The target was an integron gene cassette protein from Pirellulaceae. Its binding site was a face of β-strands rich in aromatic side chains, bordered by loops and a helical segment.

Target sequence: MAETTTYFAAHSAASFDDVCTALRLRYGLPEFVVDWHDSWQYGSASTDDLWLNVTRAENNSAIETWMDQCPAGVNWQIIARFETEPADLVALLAVSLGSEPQRFQTNTG

Starting design, a 78-residue minibinder: MEVVEVVEIAGFPVVVARDGEKYYFYVFKNGRLYFVLVIDENEKFTIERVEEKERNRVQDLVNANGPRFLSIRRRLRA

The predicted pose of the binder on its target:
Amino acid sequence: MAETTTYFAAHSAASFDDVCTALRLRYGLPEFVVDWHDSWQYGSASTDDLWLNVTRAENNSAIETWMDQCPAGVNWQIIARFETEPADLVALLAVSLGSEPQRFQTNTG
Amino acid sequence: MEVVEVVEIAGFPVVVARDGEKYYFYVFKNGRLYFVLVIDENEKFTIERVEEKERNRVQDLVNANGPRFLSIRRRLRA
């Protein structure tokens, strides 16, 4: 079975903790393992079926530093790895962030 | 090239070395070199010495931990 990794970006003033909590409660994830450095908060959580990594930056240029393909004007990066994308993932991100996420990269394998 | 720090990132031992303006992150897995992340003077990330079958997984690992790698380089460049 091939796993898919999909990258989402967004611009949002939403709370890092609120977004992570919404994802955790909806998908039954353990507590995110979270850290912060300089102007970034980021964390990961997984089950057997879904791995998520969430990064929130104070400004959009910080994320573009390590990801050339990241869209301009964003301060969130969400990485999801799964065999089957949860049907409500995009909708949940949109509600939690209060803005529509942009899918900008998908890899299979 | 000069080793400047040894750290742990995402559960992997990492040896940080500097050569001029470039910073090299030697990331180890199970006692063997897993990949090298190079951050240059413009803060561009390049992944080297990765087995091709591991490339996608390593790219995702670097992307997920970009804040950590970059923060280390910025602290050390002073």

At the start, the binder's helix lay across target Tyr7, Trp51, Tyr42, Trp40 and His37, while its fifth strand ran beside target Thr65, Trp66 and Asp68. All structures and binding effects described here were computed, and none was measured. Each trial made one or more replacements in the incumbent, the best design up to that point.

## Trial 1: Phe45→Met/Thr46→Lys/Arg49→Pro/Gly66→Ala

In the binder's fifth strand, Phe45 rested on target Trp66, while Thr46 and Arg49 had no lasting contact with the target. Binder Gly66, in the helix, only grazed that same tryptophan. With the four replacements, the modelled interface improved, and this design became the incumbent.

Met45 and Ala66 both sat against target Trp66, while Lys46 and Pro49 stayed out of contact. Binder Arg74 gained a contact with target Trp40, although hydrogen bonds to target Thr5 and Trp66 were lost. Closer nonpolar packing around Trp66 may explain the gain, but no replacement was tested alone.

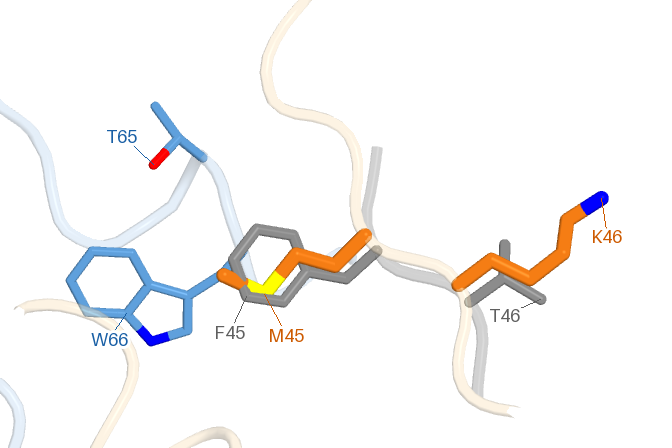
Phe45→Met and Thr46→Lys near target Thr65 and Trp66, with old side chains in gray, new ones in orange and target residues in blue. Dashes in these pictures mark polar contacts in a single prediction; only those that persist from model to model count as bonds in the text.

## Trial 2: Asn63→Gly

Asn63, in the binder's helix, hydrogen-bonded to target Tyr7, lay against Tyr7, Trp66 and Met67, and shared a backbone hydrogen bond with target Gln77. Removing its side chain was predicted to be harmless but no help, so the incumbent stood.

Gly63 kept only the bond to Gln77. New backbone hydrogen bonds joining binder Glu43 and Met45 to target Thr65 may have offset the losses.

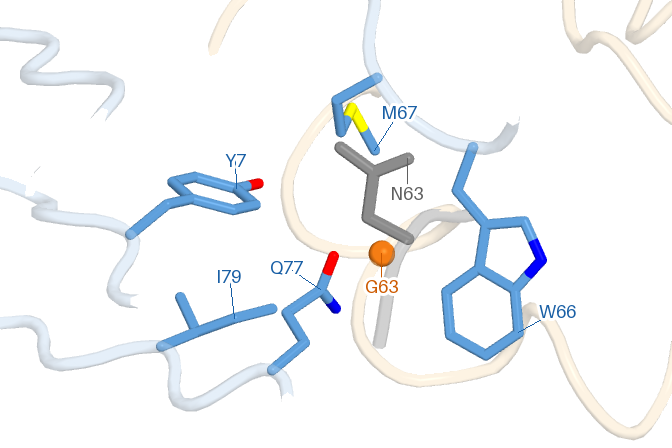
Asn63→Gly among target Tyr7, Trp66, Met67, Gln77 and Ile79.

## Trial 3: Arg57→Lys

The binder's helical Arg57 formed a salt bridge with target Glu3 but also pressed against target Arg81, another positive residue. The lysine variant performed about the same in silico and was not kept.

Lys57 had no persistent partner on the target. Losing an attraction and a repulsion together plausibly left little net change.

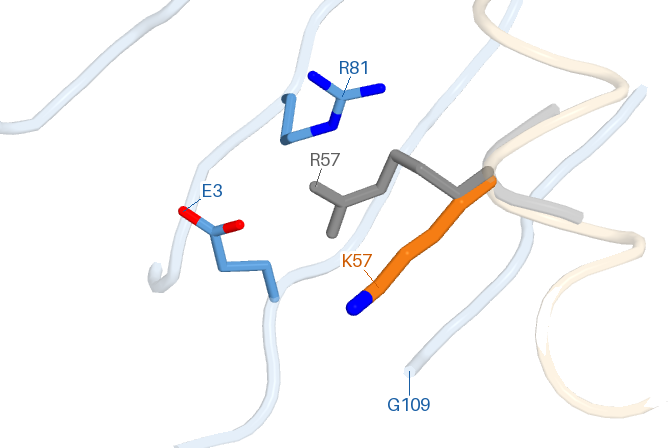
Arg57→Lys with target Glu3, Arg81 and Gly109.

## Trial 4: Glu43→Asp

Glu43, in the binder's fifth strand, only brushed target Thr65. Shortening it to aspartate made the modelled interaction weaker, and glutamate stayed.

Asp43 had the same charge and the same faint contact with Thr65, so the contacts did not explain the decline.

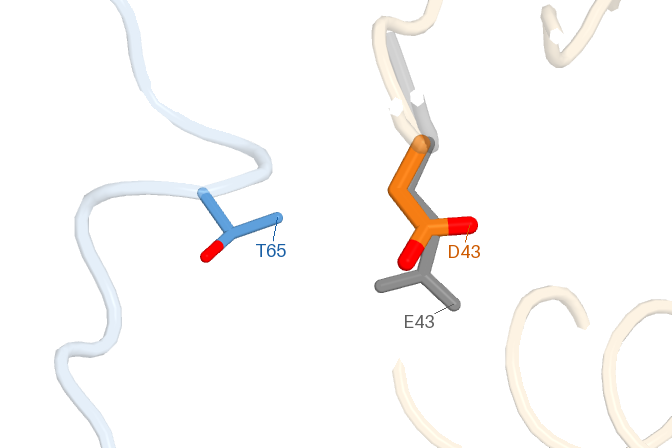
Glu43→Asp beside target Thr65.

## Trial 5: Leu70→Val

From the binder's helix, Leu70 leaned on target Trp40 and Trp66. The valine design was more likely to bind, by the model, and took over as the incumbent.

Val70 still reached both tryptophans. Binder Glu43 also gained a backbone hydrogen bond with target Thr65, and binder Gln59 met target Met67. The smaller hydrophobic side chain may have let the neighboring parts of the binder settle closer.

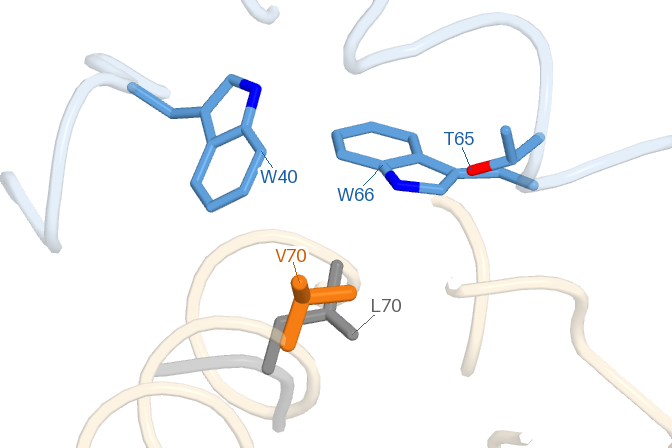
Leu70→Val with target Trp40, Thr65 and Trp66.

## Trial 6: Val70→Glu

Binder Val70, in contact with target Trp40 and Trp66, was exchanged for a charged residue. The modelled interface deteriorated sharply, and valine was retained.

Glu70 held on to neither ring. The recently gained contacts with target Thr65 and Met67 disappeared, as did that of binder Arg74 with Trp40. A carboxylate is costly to remove from water, which probably made it a poor match for a patch that had accepted leucine and valine.

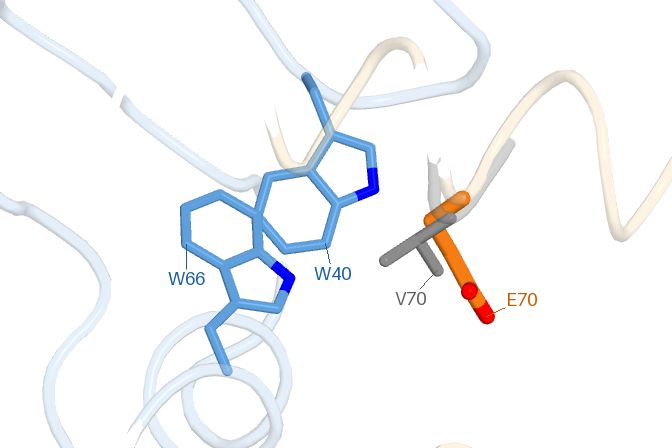
Val70→Glu beside target Trp40 and Trp66.

## Trial 7: Glu8→Arg

Glu8 lay in the binder's first strand, clear of the target. Reversing its charge left the modelled interaction essentially unchanged, and the incumbent remained.

Arg8 was also out of contact, presumably too distant for its charge to matter.

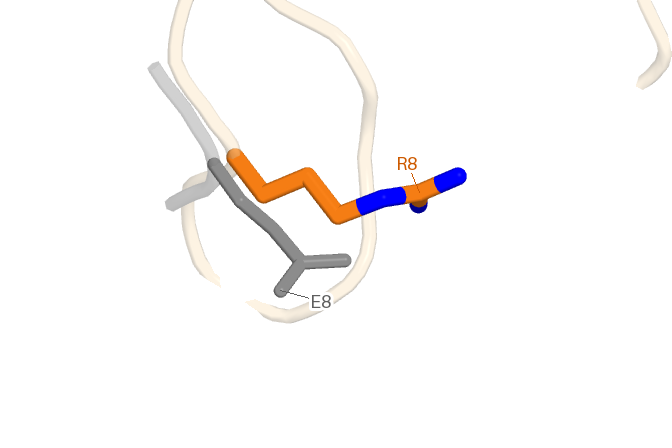
Glu8→Arg, with no target residue near enough to be drawn.

## Trial 8: Asn42→Asp

Asn42, in a binder loop, made only glancing contact with target Thr65. By the model, the aspartate variant was about as likely to bind as the incumbent, and it was not adopted.

Asp42 touched Thr65 just as lightly. The salt bridge between binder Lys44 and target Asp68 was lost without evident cost, suggesting that it contributed little.

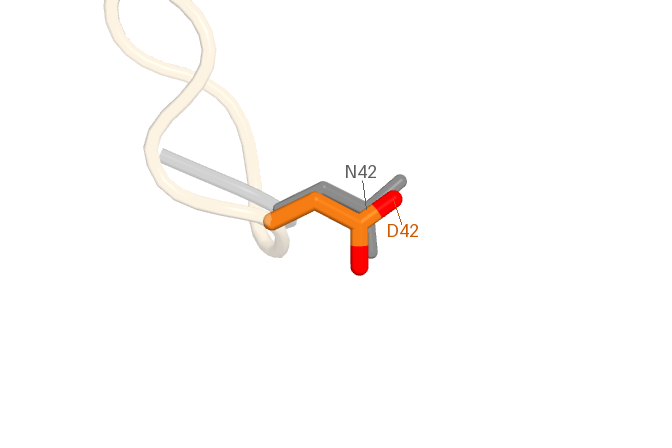
Asn42→Asp, with no target residue within drawing range.

## Trial 9: Gln59→Phe

Gln59, on the binder's helix, lay against target Met67. Phenylalanine here underperformed in silico and was dropped.

The ring reached target Tyr7 and Gln105 as well as Met67. However, Tyr7 lost its packing with binder Asp60 and its hydrogen bond with binder Asn63, and binder Glu43 lost its bond to target Thr65. The added bulk seemed to displace interactions worth more than those it made.

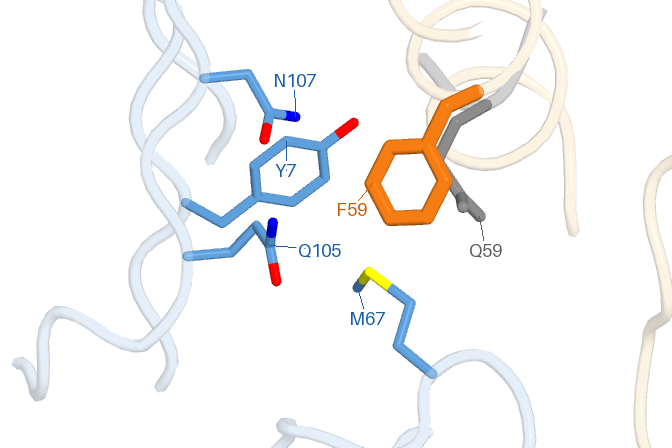
Gln59→Phe among target Tyr7, Met67, Gln105 and Asn107.

## Trial 10: Asp60→Ser

Asp60, in the binder's helix, touched and hydrogen-bonded to target Tyr7 and formed a salt bridge with target Arg81. Serine was predicted to be very harmful, so the incumbent was unchanged.

The binder could no longer be placed reliably on the target, leaving no new contacts to interpret. Serine is short and uncharged, and the loss of a negative partner for Arg81 was a likely cause.

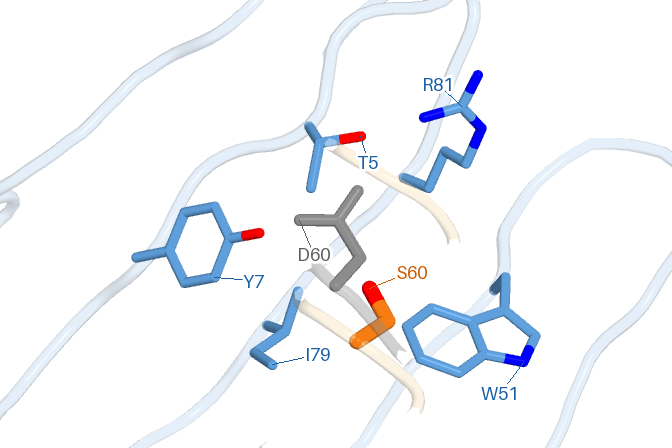
Asp60→Ser with target Thr5, Tyr7, Trp51, Ile79 and Arg81.

## Trial 11: Asn63→Trp/Asn65→Met/Arg68→Thr/Ser71→Thr

All four positions lay in the binder's helix. Asn63 engaged target Tyr7, Met67 and Gln77, Asn65 skimmed target Tyr42, and Arg68 and Ser71 rested on target His37. The modelled interaction became much weaker, and the set was discarded.

Trp63 contacted target Tyr7, Trp66 and Met67 and kept the backbone bond with Gln77, but lacked the hydrogen bond to Tyr7. Met65 found no stable partner, Thr68 hydrogen-bonded to target Tyr42, and Thr71 stayed on His37. Binder Glu43, Gln59 and Asp60 all lost contacts. Crowding by the new tryptophan was one possible cause, but its effect could not be separated from the others.

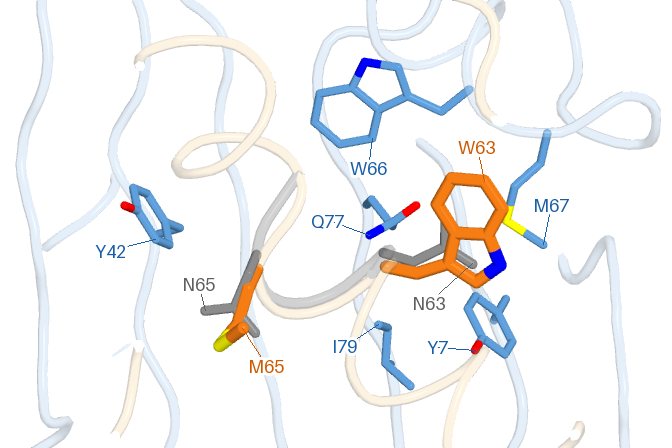
Asn63→Trp and Asn65→Met with target Tyr7, Tyr42, Trp66, Met67 and Gln77.

## Trial 12: Glu43→Tyr

In the incumbent, binder Glu43 shared a backbone hydrogen bond with target Thr65. Tyrosine made the design far less likely to bind, by the model, and was rejected.

Tyr43 lost that bond and merely grazed Thr65. Since aspartate had also fared worse, glutamate may have helped position this strand, though the contacts hardly accounted for so large a drop.

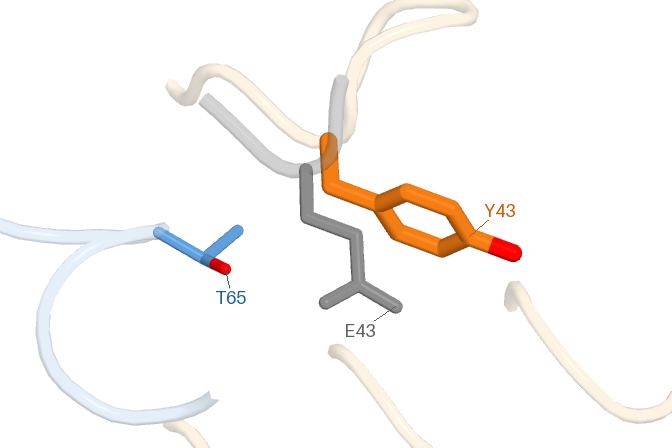
Glu43→Tyr beside target Thr65.

## Trial 13: Lys44→Leu/Met45→Tyr/Asn63→Val/Arg74→Asn

In the binder's fifth strand, Lys44 formed a salt bridge with target Asp68, and Met45 lay on target Trp66. In its helix, Asn63 engaged target Tyr7, Met67 and Gln77, while Arg74 paired with target Asp38 and touched target Trp40. The combination underperformed badly in silico and was not carried forward.

No dependable bound arrangement emerged. Removing both positive charges, enlarging the residue beside Trp66 and putting a β-branched side chain at binder position 63 could each have contributed.

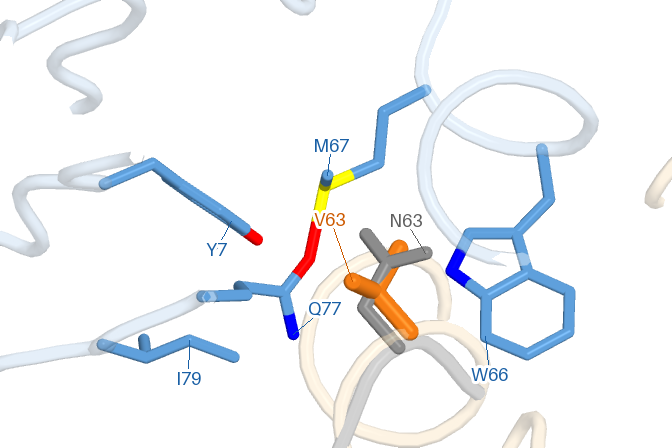
Asn63→Val among target Tyr7, Trp66, Met67, Gln77 and Ile79.

## Trial 14: Asp60→Glu

This replacement added a methylene group to binder Asp60, the partner of target Tyr7 and Arg81. It was predicted to be helpful, and the variant became the incumbent.

Glu60 kept the salt bridge with Arg81, hydrogen-bonded to target Thr5 and shared a backbone hydrogen bond with Tyr7. It also nestled against target Thr5, Trp51 and Arg81. Binder Met45 gained a backbone-to-backbone bond with target Thr65, binder Asn63 traded its hydrogen bond to Tyr7 for one to target Gln77, and binder Val70 lost touch with target Trp66. Taken with the serine result, this suggested that the position needed a negative charge and benefited from longer reach.

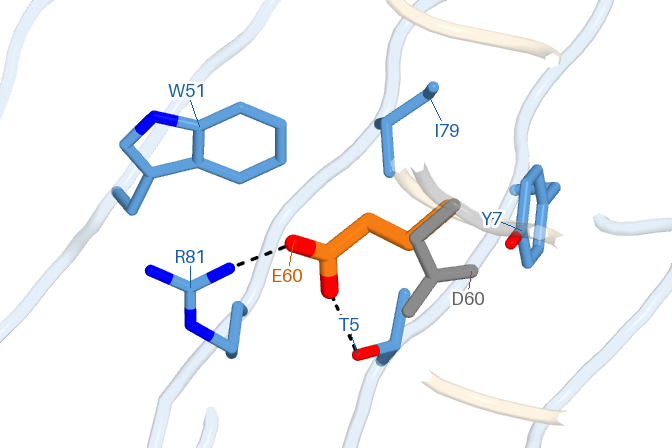
Asp60→Glu with target Thr5, Tyr7, Trp51, Ile79 and Arg81.

## Trial 15: Arg57→Asp

By now, binder Arg57 had no salt bridge but still sat near the positive charge of target Arg81. With aspartate, the modelled interface neither improved nor deteriorated appreciably, so arginine stayed.

Asp57 made no lasting contact with the target. As with lysine earlier, the position appeared to matter little.

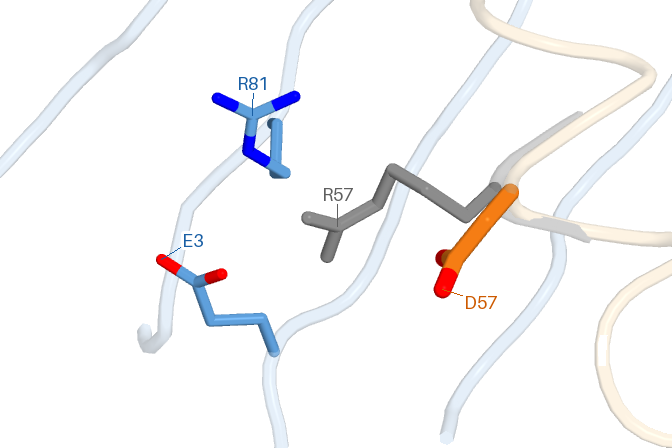
Arg57→Asp with target Glu3 and Arg81.

## Trial 16: Arg68→Leu

Arg68, in the binder's helix, lay along target His37. Leucine was predicted to be harmless but offered no gain, and the incumbent held.

Leu68 preserved the contact, which suggested that it relied on the side chain's hydrocarbon portion more than on charge.

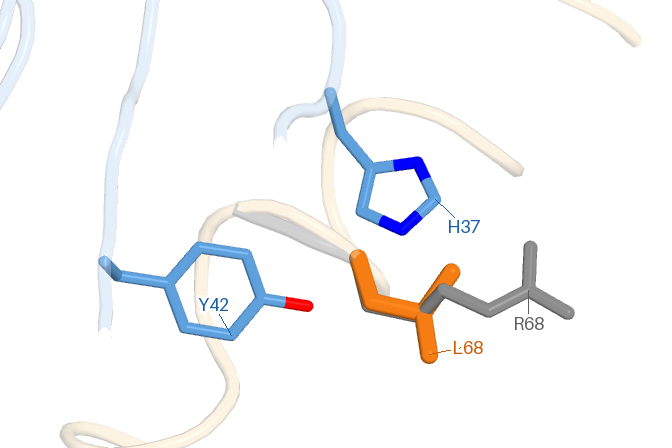
Arg68→Leu beside target His37 and Tyr42.

## The resulting design

The best design was that of trial 14, carrying Phe45→Met/Thr46→Lys/Arg49→Pro/Asp60→Glu/Gly66→Ala/Leu70→Val. It far outperformed the starting design in silico, and its interface was predicted with confidence.

Final sequence: MEVVEVVEIAGFPVVVARDGEKYYFYVFKNGRLYFVLVIDENEKMKIEPVEEKERNRVQELVNANAPRFVSIRRRLRA

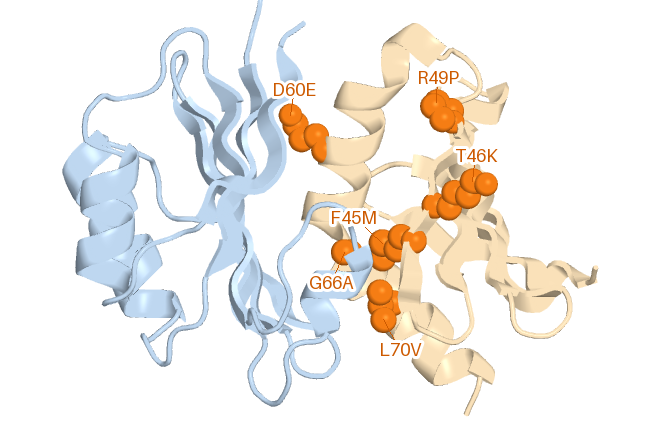
The whole final complex, with the target in pale blue, the binder in pale orange and side chains that differ from the start as orange spheres.

## What the predictions favored

The predictions favored a binder helix with an acidic residue at position 60, preferably glutamate, facing target Arg81, Thr5 and Tyr7. Farther along, they favored compact nonpolar side chains over target Trp40 and Trp66. Binder Ala66, Pro67 and Val70 filled that role, although only position 70 was tested alone. Binder Ala64 sat on target Trp51 and Asn53, and binder Arg74 paired with target Asp38, but their individual worth was not established. In the fifth strand, glutamate was preferred at position 43 beside target Thr65, and the best design placed Met45 against target Trp66.

Binder positions 8, 42, 57 and 68 tolerated the single replacements tried, and position 63 tolerated glycine. The predictions argued against serine in place of the acid at 60, a carboxylate at 70, a bulky ring at 59, and either aspartate or tyrosine at 43. They also disfavored both combinations that put a larger or β-branched hydrophobic residue at 63, though that position could not be blamed alone.